Fitting a minibinder to ribosomal protein S23

A phenylalanine stood out from a helix of the target, its ring lying among several side chains of the starting binder. The target was the 30S ribosomal protein S23 from the Chryseobacterium group, and the binder was a helical miniprotein of 67 residues. All structures and effects on binding were computed, not measured.

Target sequence: MHNFRDLEVWTKSMKLCKVFYLASNDFPKDEMFGLTSQSRRSLYSIPSNIAEGAGRDTNAQFSHFLNIALGSSFEFETQILIANDLGFFKNDDFNIIYSEIKHIQNMLAKLKQKFNTQTF

Starting binder: MTLEEDVDELLRAFREAGLDGITREQVRELVERIRENMYSEEDYEEALRRFIRIARQVAEYRRRRRR

The two are predicted to dock like this:
């Protein structure tokens, strides 16, 4: 069992959730794809799965939840690439968020590898 | 399939949706990270299918608005 509050990746993902919530308040209210709700859900899943995995009894279980978090991070990246191309972001928000999600992905990948010796 | 073939497929779906601002480099970097970090080929392929589906939903939405 690990204390997820001591994990830098959990702290950074929580901060990004707040940043994105505020940025996505500027997204069109009537967009038909549900992109705002779907992208928020993808991003929120990252710290949630880090915390869930950290509460498990084995390193393999922890790695499994980190893999789920990593998959959610790729979905979020796709969603914000679309949102940016559609002009939904204001100011420099896309560049900040895009850089941060890639950094979080690298941290998740390294942490997952630390607790799982099987690779593809 | 090769990395570049998968990149081509996803990029084509974005272009068909009118998402011309998404660059080939952005798509390649994303696909590379998925390929290196998902622990099964099945998970990787499902992720690509999902992203293509999202792009196609954007394309469908845009076609309906132009009618």
């Amino acid at each position: 069992m690990h204390n997820f509050r001591d994990l830098e990746v959990w702290t950074k993902s929580m901060k990004l959730c707040k940043v994105f919530y505020l940025a996505s308040n500027d997204f069109p209210k009537d967009e038909m794809f549900g992109l705002t709700s779907q992208s928020r859900r993808s991003l929120y899943s990252i710290p949630s799965n880090i915390a869930e995995g950290a509460g498990r009894d084995t390193n393999a279980q922890f790695s499994h939840f980190l893999n789920i978090a990593l998959g959610s991070s790729f979905e979020f990246e796709t969603q914000i690439l679309i949102a940016n191309d559609l002009g939904f972001f204001k100011n420099d928000d896309f560049n900040i968020i895009y850089s941060e999600i890639k950094h979080i992905q690298n941290m998740l990948a390294k942490l997952k590898q630390k607790f799982n010796t099987q690779t593809f | 399939m090769t990395l570049e073939e998968d990149v081509d497929e996803l990029l084509r779906a974005f272009r068909e949706a009118g998402l011309d601002g998404i660059t080939r480099e952005q798509v390649r970097e994303l696909v590379e990270r998925i390929r290196e970090n998902m622990y099964s080929e099945e998970d990787y392929e499902e992720a690509l299918r999902r992203f293509i589906r999202i792009a196609r939903q954007v394309a469908e939405y845009r076609r309906r608005r132009r009618r």

That phenylalanine, target F74, touched binder residues L30, R33, I34, M38 and F51. Farther along the target helix, L81, I82, D85 and L86 met the binder loop running from L19 to I22. Each mutant was made from, and compared with, the best design so far, called the reference.

The D20Y/L30R mutant was predicted to bind far worse than the starting design. Binder D20 had made a backbone hydrogen bond to target D85, and L30 had rested against target F74 and E77. The mutant could not be placed reliably on the target, so its contacts were unknown. Burying a charge in place of leucine may have been costly, but the tyrosine could also have contributed.

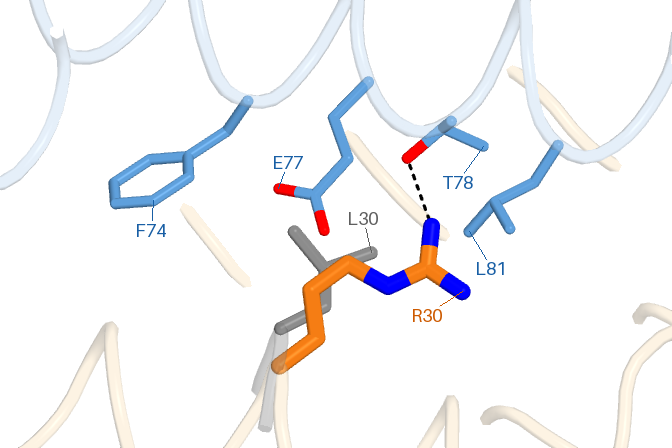
L30R near target F74, E77, T78 and L81, with the old side chain in gray, the new one in orange and target residues in blue. Throughout, dashed lines are the polar contacts of just the one model drawn; the text goes by what most predictions agree on, which may be fewer bonds.

R33N/Y61R left predicted binding about the same and was not kept. Binder R33 had touched target F74 and K102, formed a salt bridge with E77 and hydrogen-bonded to Q105; the shorter asparagine reached only F74. At binder position 61, arginine exchanged contact with target M32 for a salt bridge to E31 and a hydrogen bond to the D30 backbone. The gain may have offset the loss, or neither may have mattered much.

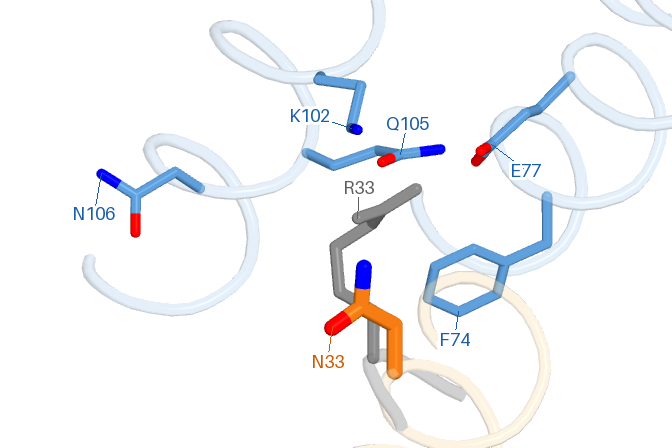
R33N beside target F74, E77, K102 and Q105.

L30I/E36R was computed to be strongly unfavorable. Isoleucine at binder position 30 still met target E77 but no longer F74, and binder F14 lost target I82. Binder E36 had only grazed target F120, and arginine found no lasting partner. Isoleucine branches closer to the backbone than leucine and may have fitted the ring poorly, although the charge reversal at position 36 could not be excluded as a cause.

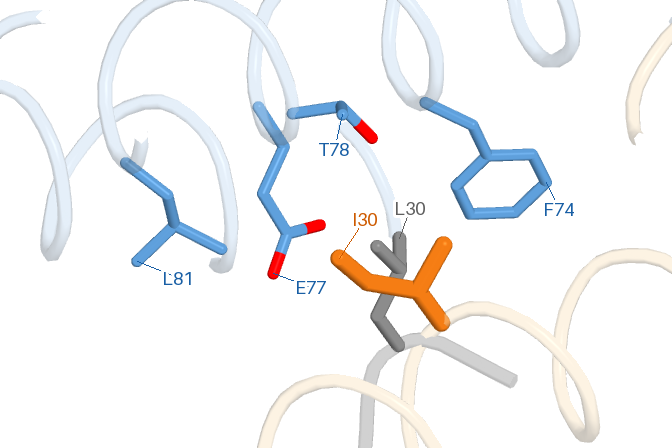
L30I with target F74, E77, T78 and L81.

With L30F alone, the binder was predicted to bind worse. Phenylalanine touched target F74 and E77 just as leucine had, but its surroundings changed. Despite some new contacts elsewhere, binder I22 lost target I82, Q26 lost target L81, and R33 lost target F74 while lying near the like charge of target K102. The larger ring probably crowded its neighbors, suggesting that this position depended on shape as well as hydrophobicity.

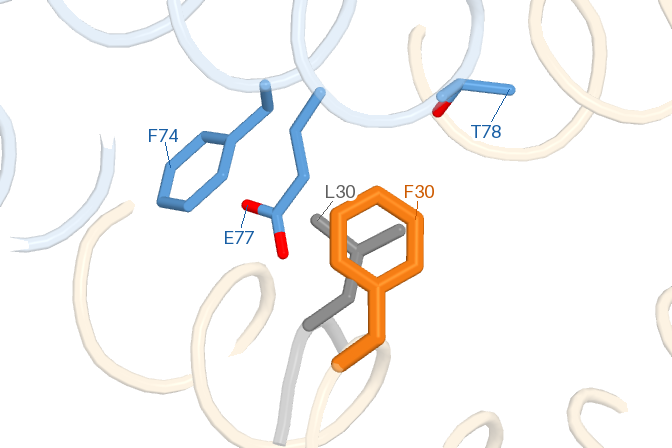
L30F with target F74, E77 and T78.

The L19N mutation was computed to be highly unfavorable. In the binder loop, L19 had nestled against target I82, D85 and L86, whereas the mutant yielded no trustworthy bound arrangement. Asparagine is close to leucine in size, but its amide needs hydrogen-bond partners when taken out of water, and this largely nonpolar patch probably offered too few.

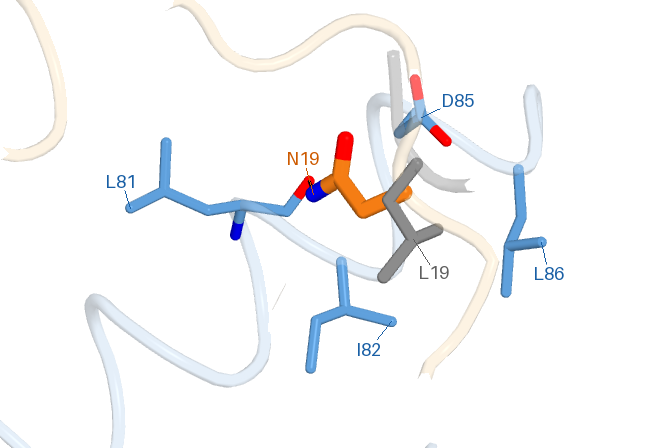
L19N beside target L81, I82, D85 and L86.

R50K/Q57E was predicted to bind better and replaced the starting design as the reference. Binder R50 had scarcely reached target E75, but lysine lay against it and formed a salt bridge. Binder position 57 remained peripheral, brushing target F33 before and both F33 and Q38 afterward. The new ion pair was the likelier explanation, though the two mutations were not tested apart.

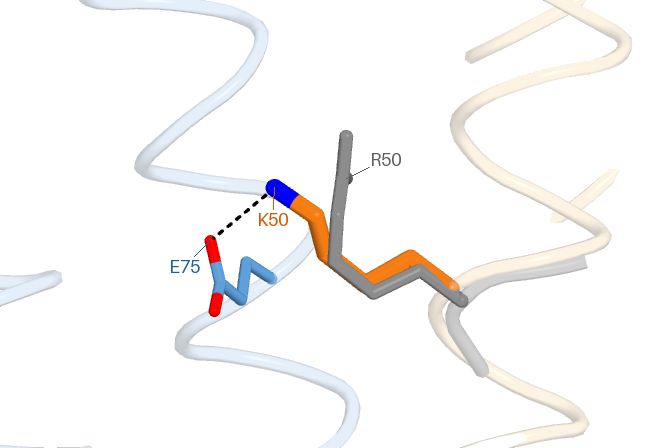
R50K next to target E75.

D20E/E29W/E57Q was predicted to bind much worse than this new reference. Binder E20 made a backbone hydrogen bond to target D85, which D20 now only skimmed. Tryptophan at binder position 29 leaned on target K102, where glutamate had lightly touched Y98 and K102, and the restored Q57 stayed marginal. Binder Y39 lost a hydrogen bond to target S63, but these changes did not readily explain so large a decline.

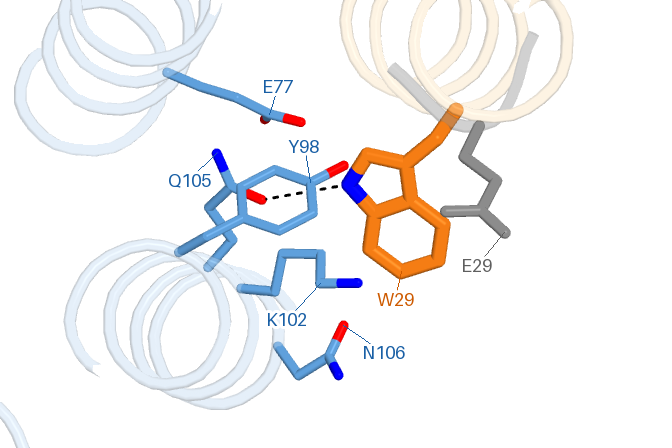
E29W among target E77, Y98, K102 and Q105.

N37F was computed to be favorable and was carried forward. Asparagine, in the binder's second helix, had touched target L70 and made a backbone hydrogen bond to K112. Phenylalanine preserved both and also reached target F74, Q105, N106 and A109. The ring appeared to fill a space between target helices, burying enough surface to outweigh the lost contact between binder Y39 and target N67.

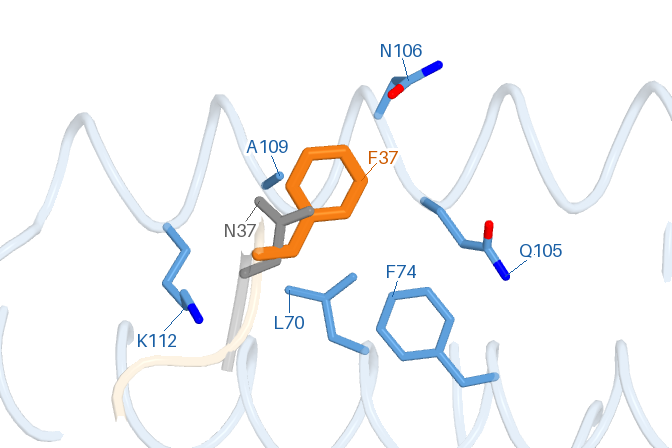
N37F among target L70, F74, Q105, N106, A109 and K112.

For G18E/R33L/I34E, the prediction was far worse binding. Binder position 18 stayed at the fringe of target D85. Leucine at binder position 33 retained target F74 but gave up E77, K102 and Q105, while E34 placed a carboxylate against F74 where isoleucine had been. Since the loss of R33 had been tolerated in an earlier pair, a charge on the aromatic ring seemed the likeliest cause, though it was not isolated.

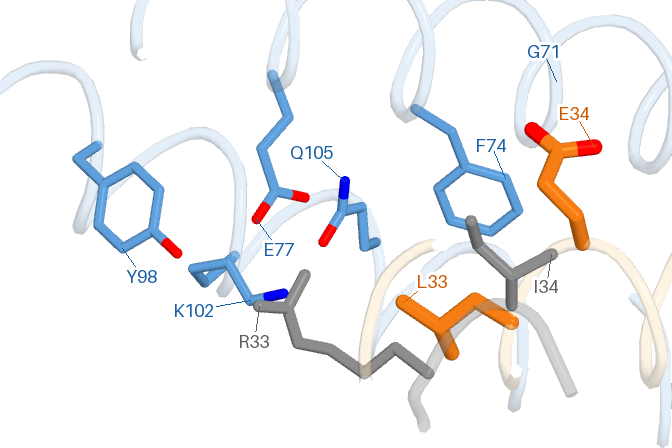
R33L and I34E with target F74, E77, K102 and Q105.

A47Q/F51N/Y61W, all in the binder's third helix, was predicted to bind better and became the reference. A47 had lacked a stable contact, whereas glutamine touched target G71 and F74 and hydrogen-bonded to E75 and the G71 backbone. Binder F51 had covered target F74, E75 and T78; asparagine instead hydrogen-bonded to T78 and the F74 backbone. Tryptophan at binder position 61 met target E31, where the reference tyrosine had met F33.

Elsewhere, binder Y39 gained hydrogen bonds to the backbone of target S63 and H64, and K50 lost its salt bridge to target E75. Polar side chains may have suited this region because they found partners, but no single mutation could be credited.

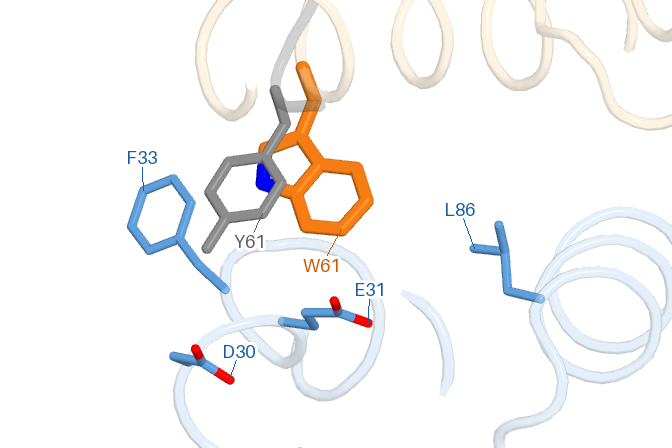
Y61W beside target D30, E31, F33 and L86.

Q26F/E29K/V58Q was computed to be roughly neutral, and the reference stood. Phenylalanine at binder position 26 kept target L81 and added Y98, while K29 lost the faint contacts that glutamate had made with target Y98 and K102. Binder Q58 touched target I82 as valine had. New salt bridges, from binder R62 to target E31 and from binder R65 to target D30, came with no net benefit.

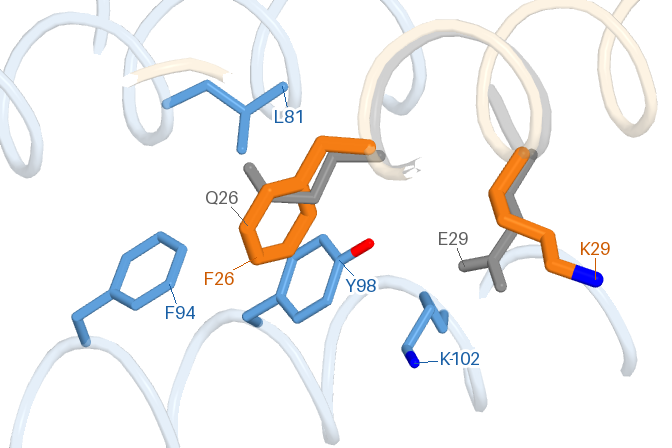
Q26F and E29K near target L81, F94, Y98 and K102.

G21K made little difference to predicted binding and was set aside. Lysine preserved the backbone hydrogen bond from this binder loop position to target D85 and also lay against that residue. Binder D20 gained a backbone bond to D85, while I22 lost target I82. An interaction made through the main chain plausibly left some freedom in the side chain.

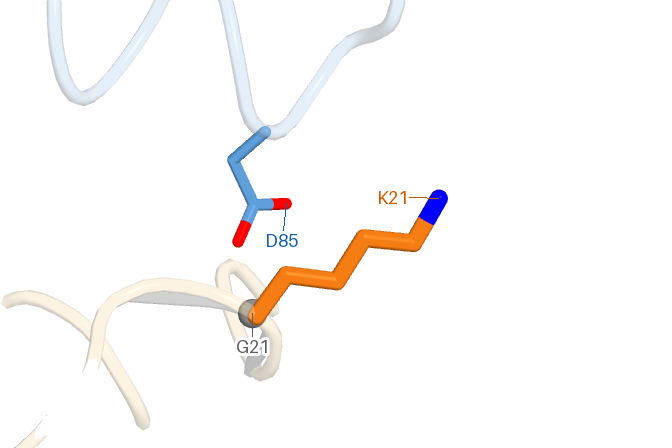
G21K next to target D85.

The Q26E mutant was predicted to bind about as well as the reference, which was retained. Binder glutamate rested on target L81 as glutamine had, although binder Q47 lost target F74. The two side chains share the same hydrocarbon stem, which may have been all that the leucine required.

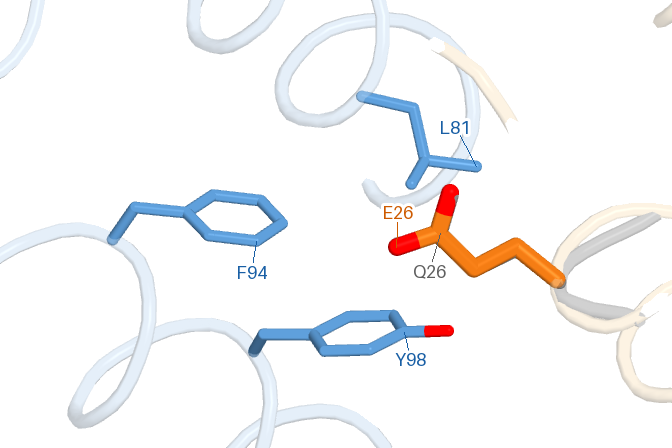
Q26E near target L81, F94 and Y98.

Q47I was computed to be neither favorable nor unfavorable and was not adopted. Isoleucine kept the binder's contacts with target G71 and F74 but could not make glutamine's hydrogen bonds, and binder N51 lost its bond to the F74 backbone. Binder K50, however, regained its salt bridge with target E75. The glutamine's bonds thus seemed replaceable, perhaps because E75 had another partner at hand.

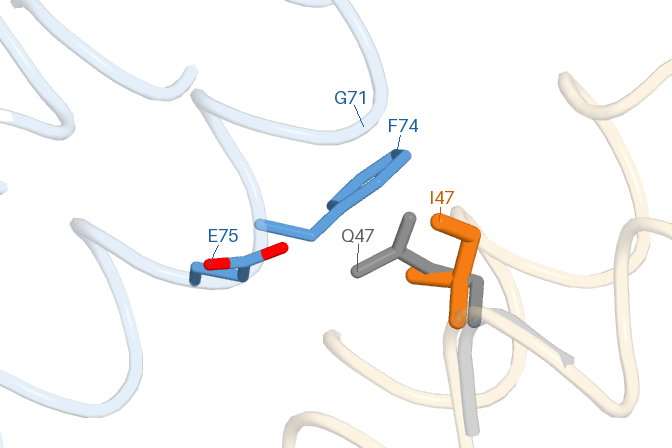
Q47I with target G71, F74 and E75.

Predicted binding was essentially unchanged by F37R, so phenylalanine stayed. The binder's arginine lost target L70 and Q105 but kept F74, N106, A109 and the backbone bond to K112, and it added a hydrogen bond to N106. Its long stem and flat guanidinium group could apparently stand in for a ring.

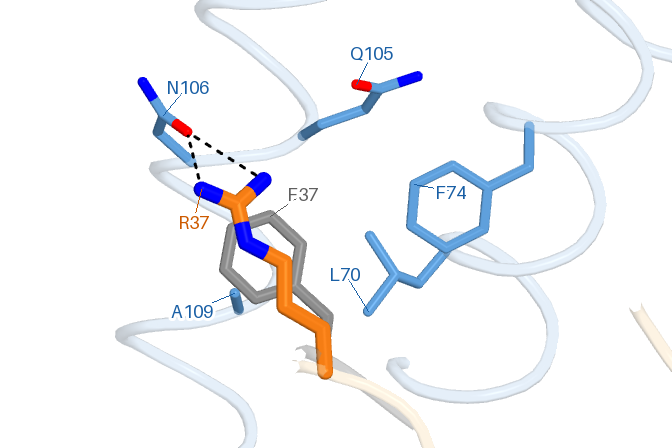
F37R among target L70, F74, Q105, N106 and A109.

E29D had no appreciable computed effect and was not kept. Binder E29 had only brushed target Y98 and K102, whereas aspartate formed a salt bridge with K102. Exposed ion pairs often contribute little because water competes for both charges, and binder R33 now also lay close to that positively charged lysine.

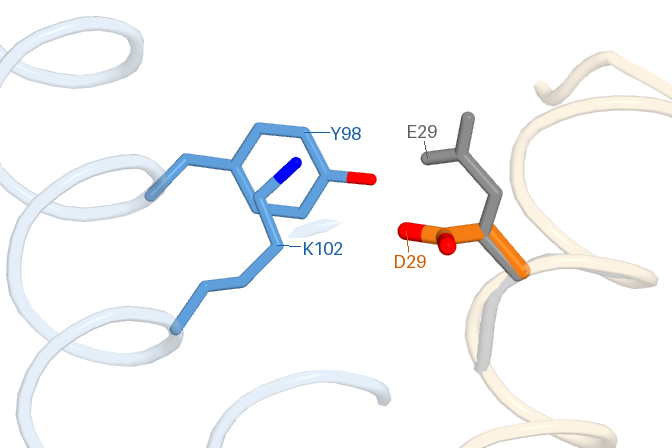
E29D near target Y98 and K102.

R49E was predicted to bind much like the reference, which remained in place. Neither arginine nor glutamate at this position in the binder's third helix engaged the target consistently, which probably explained why even a charge reversal was tolerated.

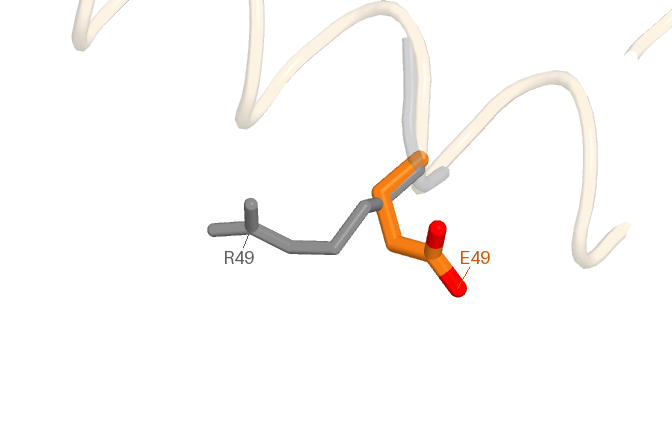
R49E, with no target residue near enough to be drawn.

I34V/F37Y was computed to be about neutral and was not carried forward. Valine at binder position 34 kept a nonpolar contact with target F74. Binder Y37 reproduced the phenylalanine's contacts and added a hydrogen bond to target N106, while Q47 lost its bond to target E75. As with arginine at position 37, bonding to N106 brought no evident advantage.

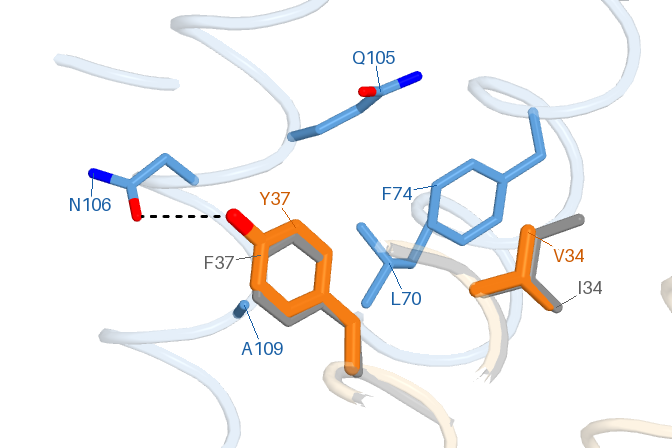
F37Y and I34V with target L70, F74, Q105, N106 and A109.

The best design overall carried N37F/A47Q/R50K/F51N/Q57E/Y61W. It was predicted to bind far better than the starting binder, and its interface was modelled with confidence.

Final binder: MTLEEDVDELLRAFREAGLDGITREQVRELVERIREFMYSEEDYEEQLRKNIRIAREVAEWRRRRRR

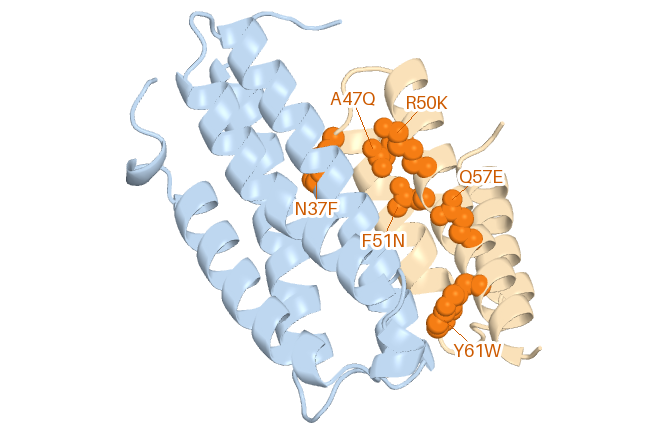
The final complex, with the target in pale blue, the binder in pale orange and the side chains that differ from the start as orange spheres.

Taken together, the predictions favored a binder that covered two largely nonpolar regions of the target. Around target F74, they favored leucine at binder position 30, an aliphatic residue at 34, and a large side chain at 37, aromatic or arginine, reaching toward target N106 and A109. Around target L81, I82 and L86, they favored leucine at binder position 19, accompanied by F14, I22 and loop backbone hydrogen bonds to target D85.

Along the polar border, the favored design set binder R33 against target E77 and Q105, and Q47 and N51 against target G71, E75 and T78, although isoleucine served equally at 47. Binder positions 21, 26 and 49 tolerated changes in charge. The predictions argued against asparagine at 19 and an aromatic ring at 30 and, less certainly because other mutations came with them, against arginine or isoleucine at 30 and a carboxylate at 34.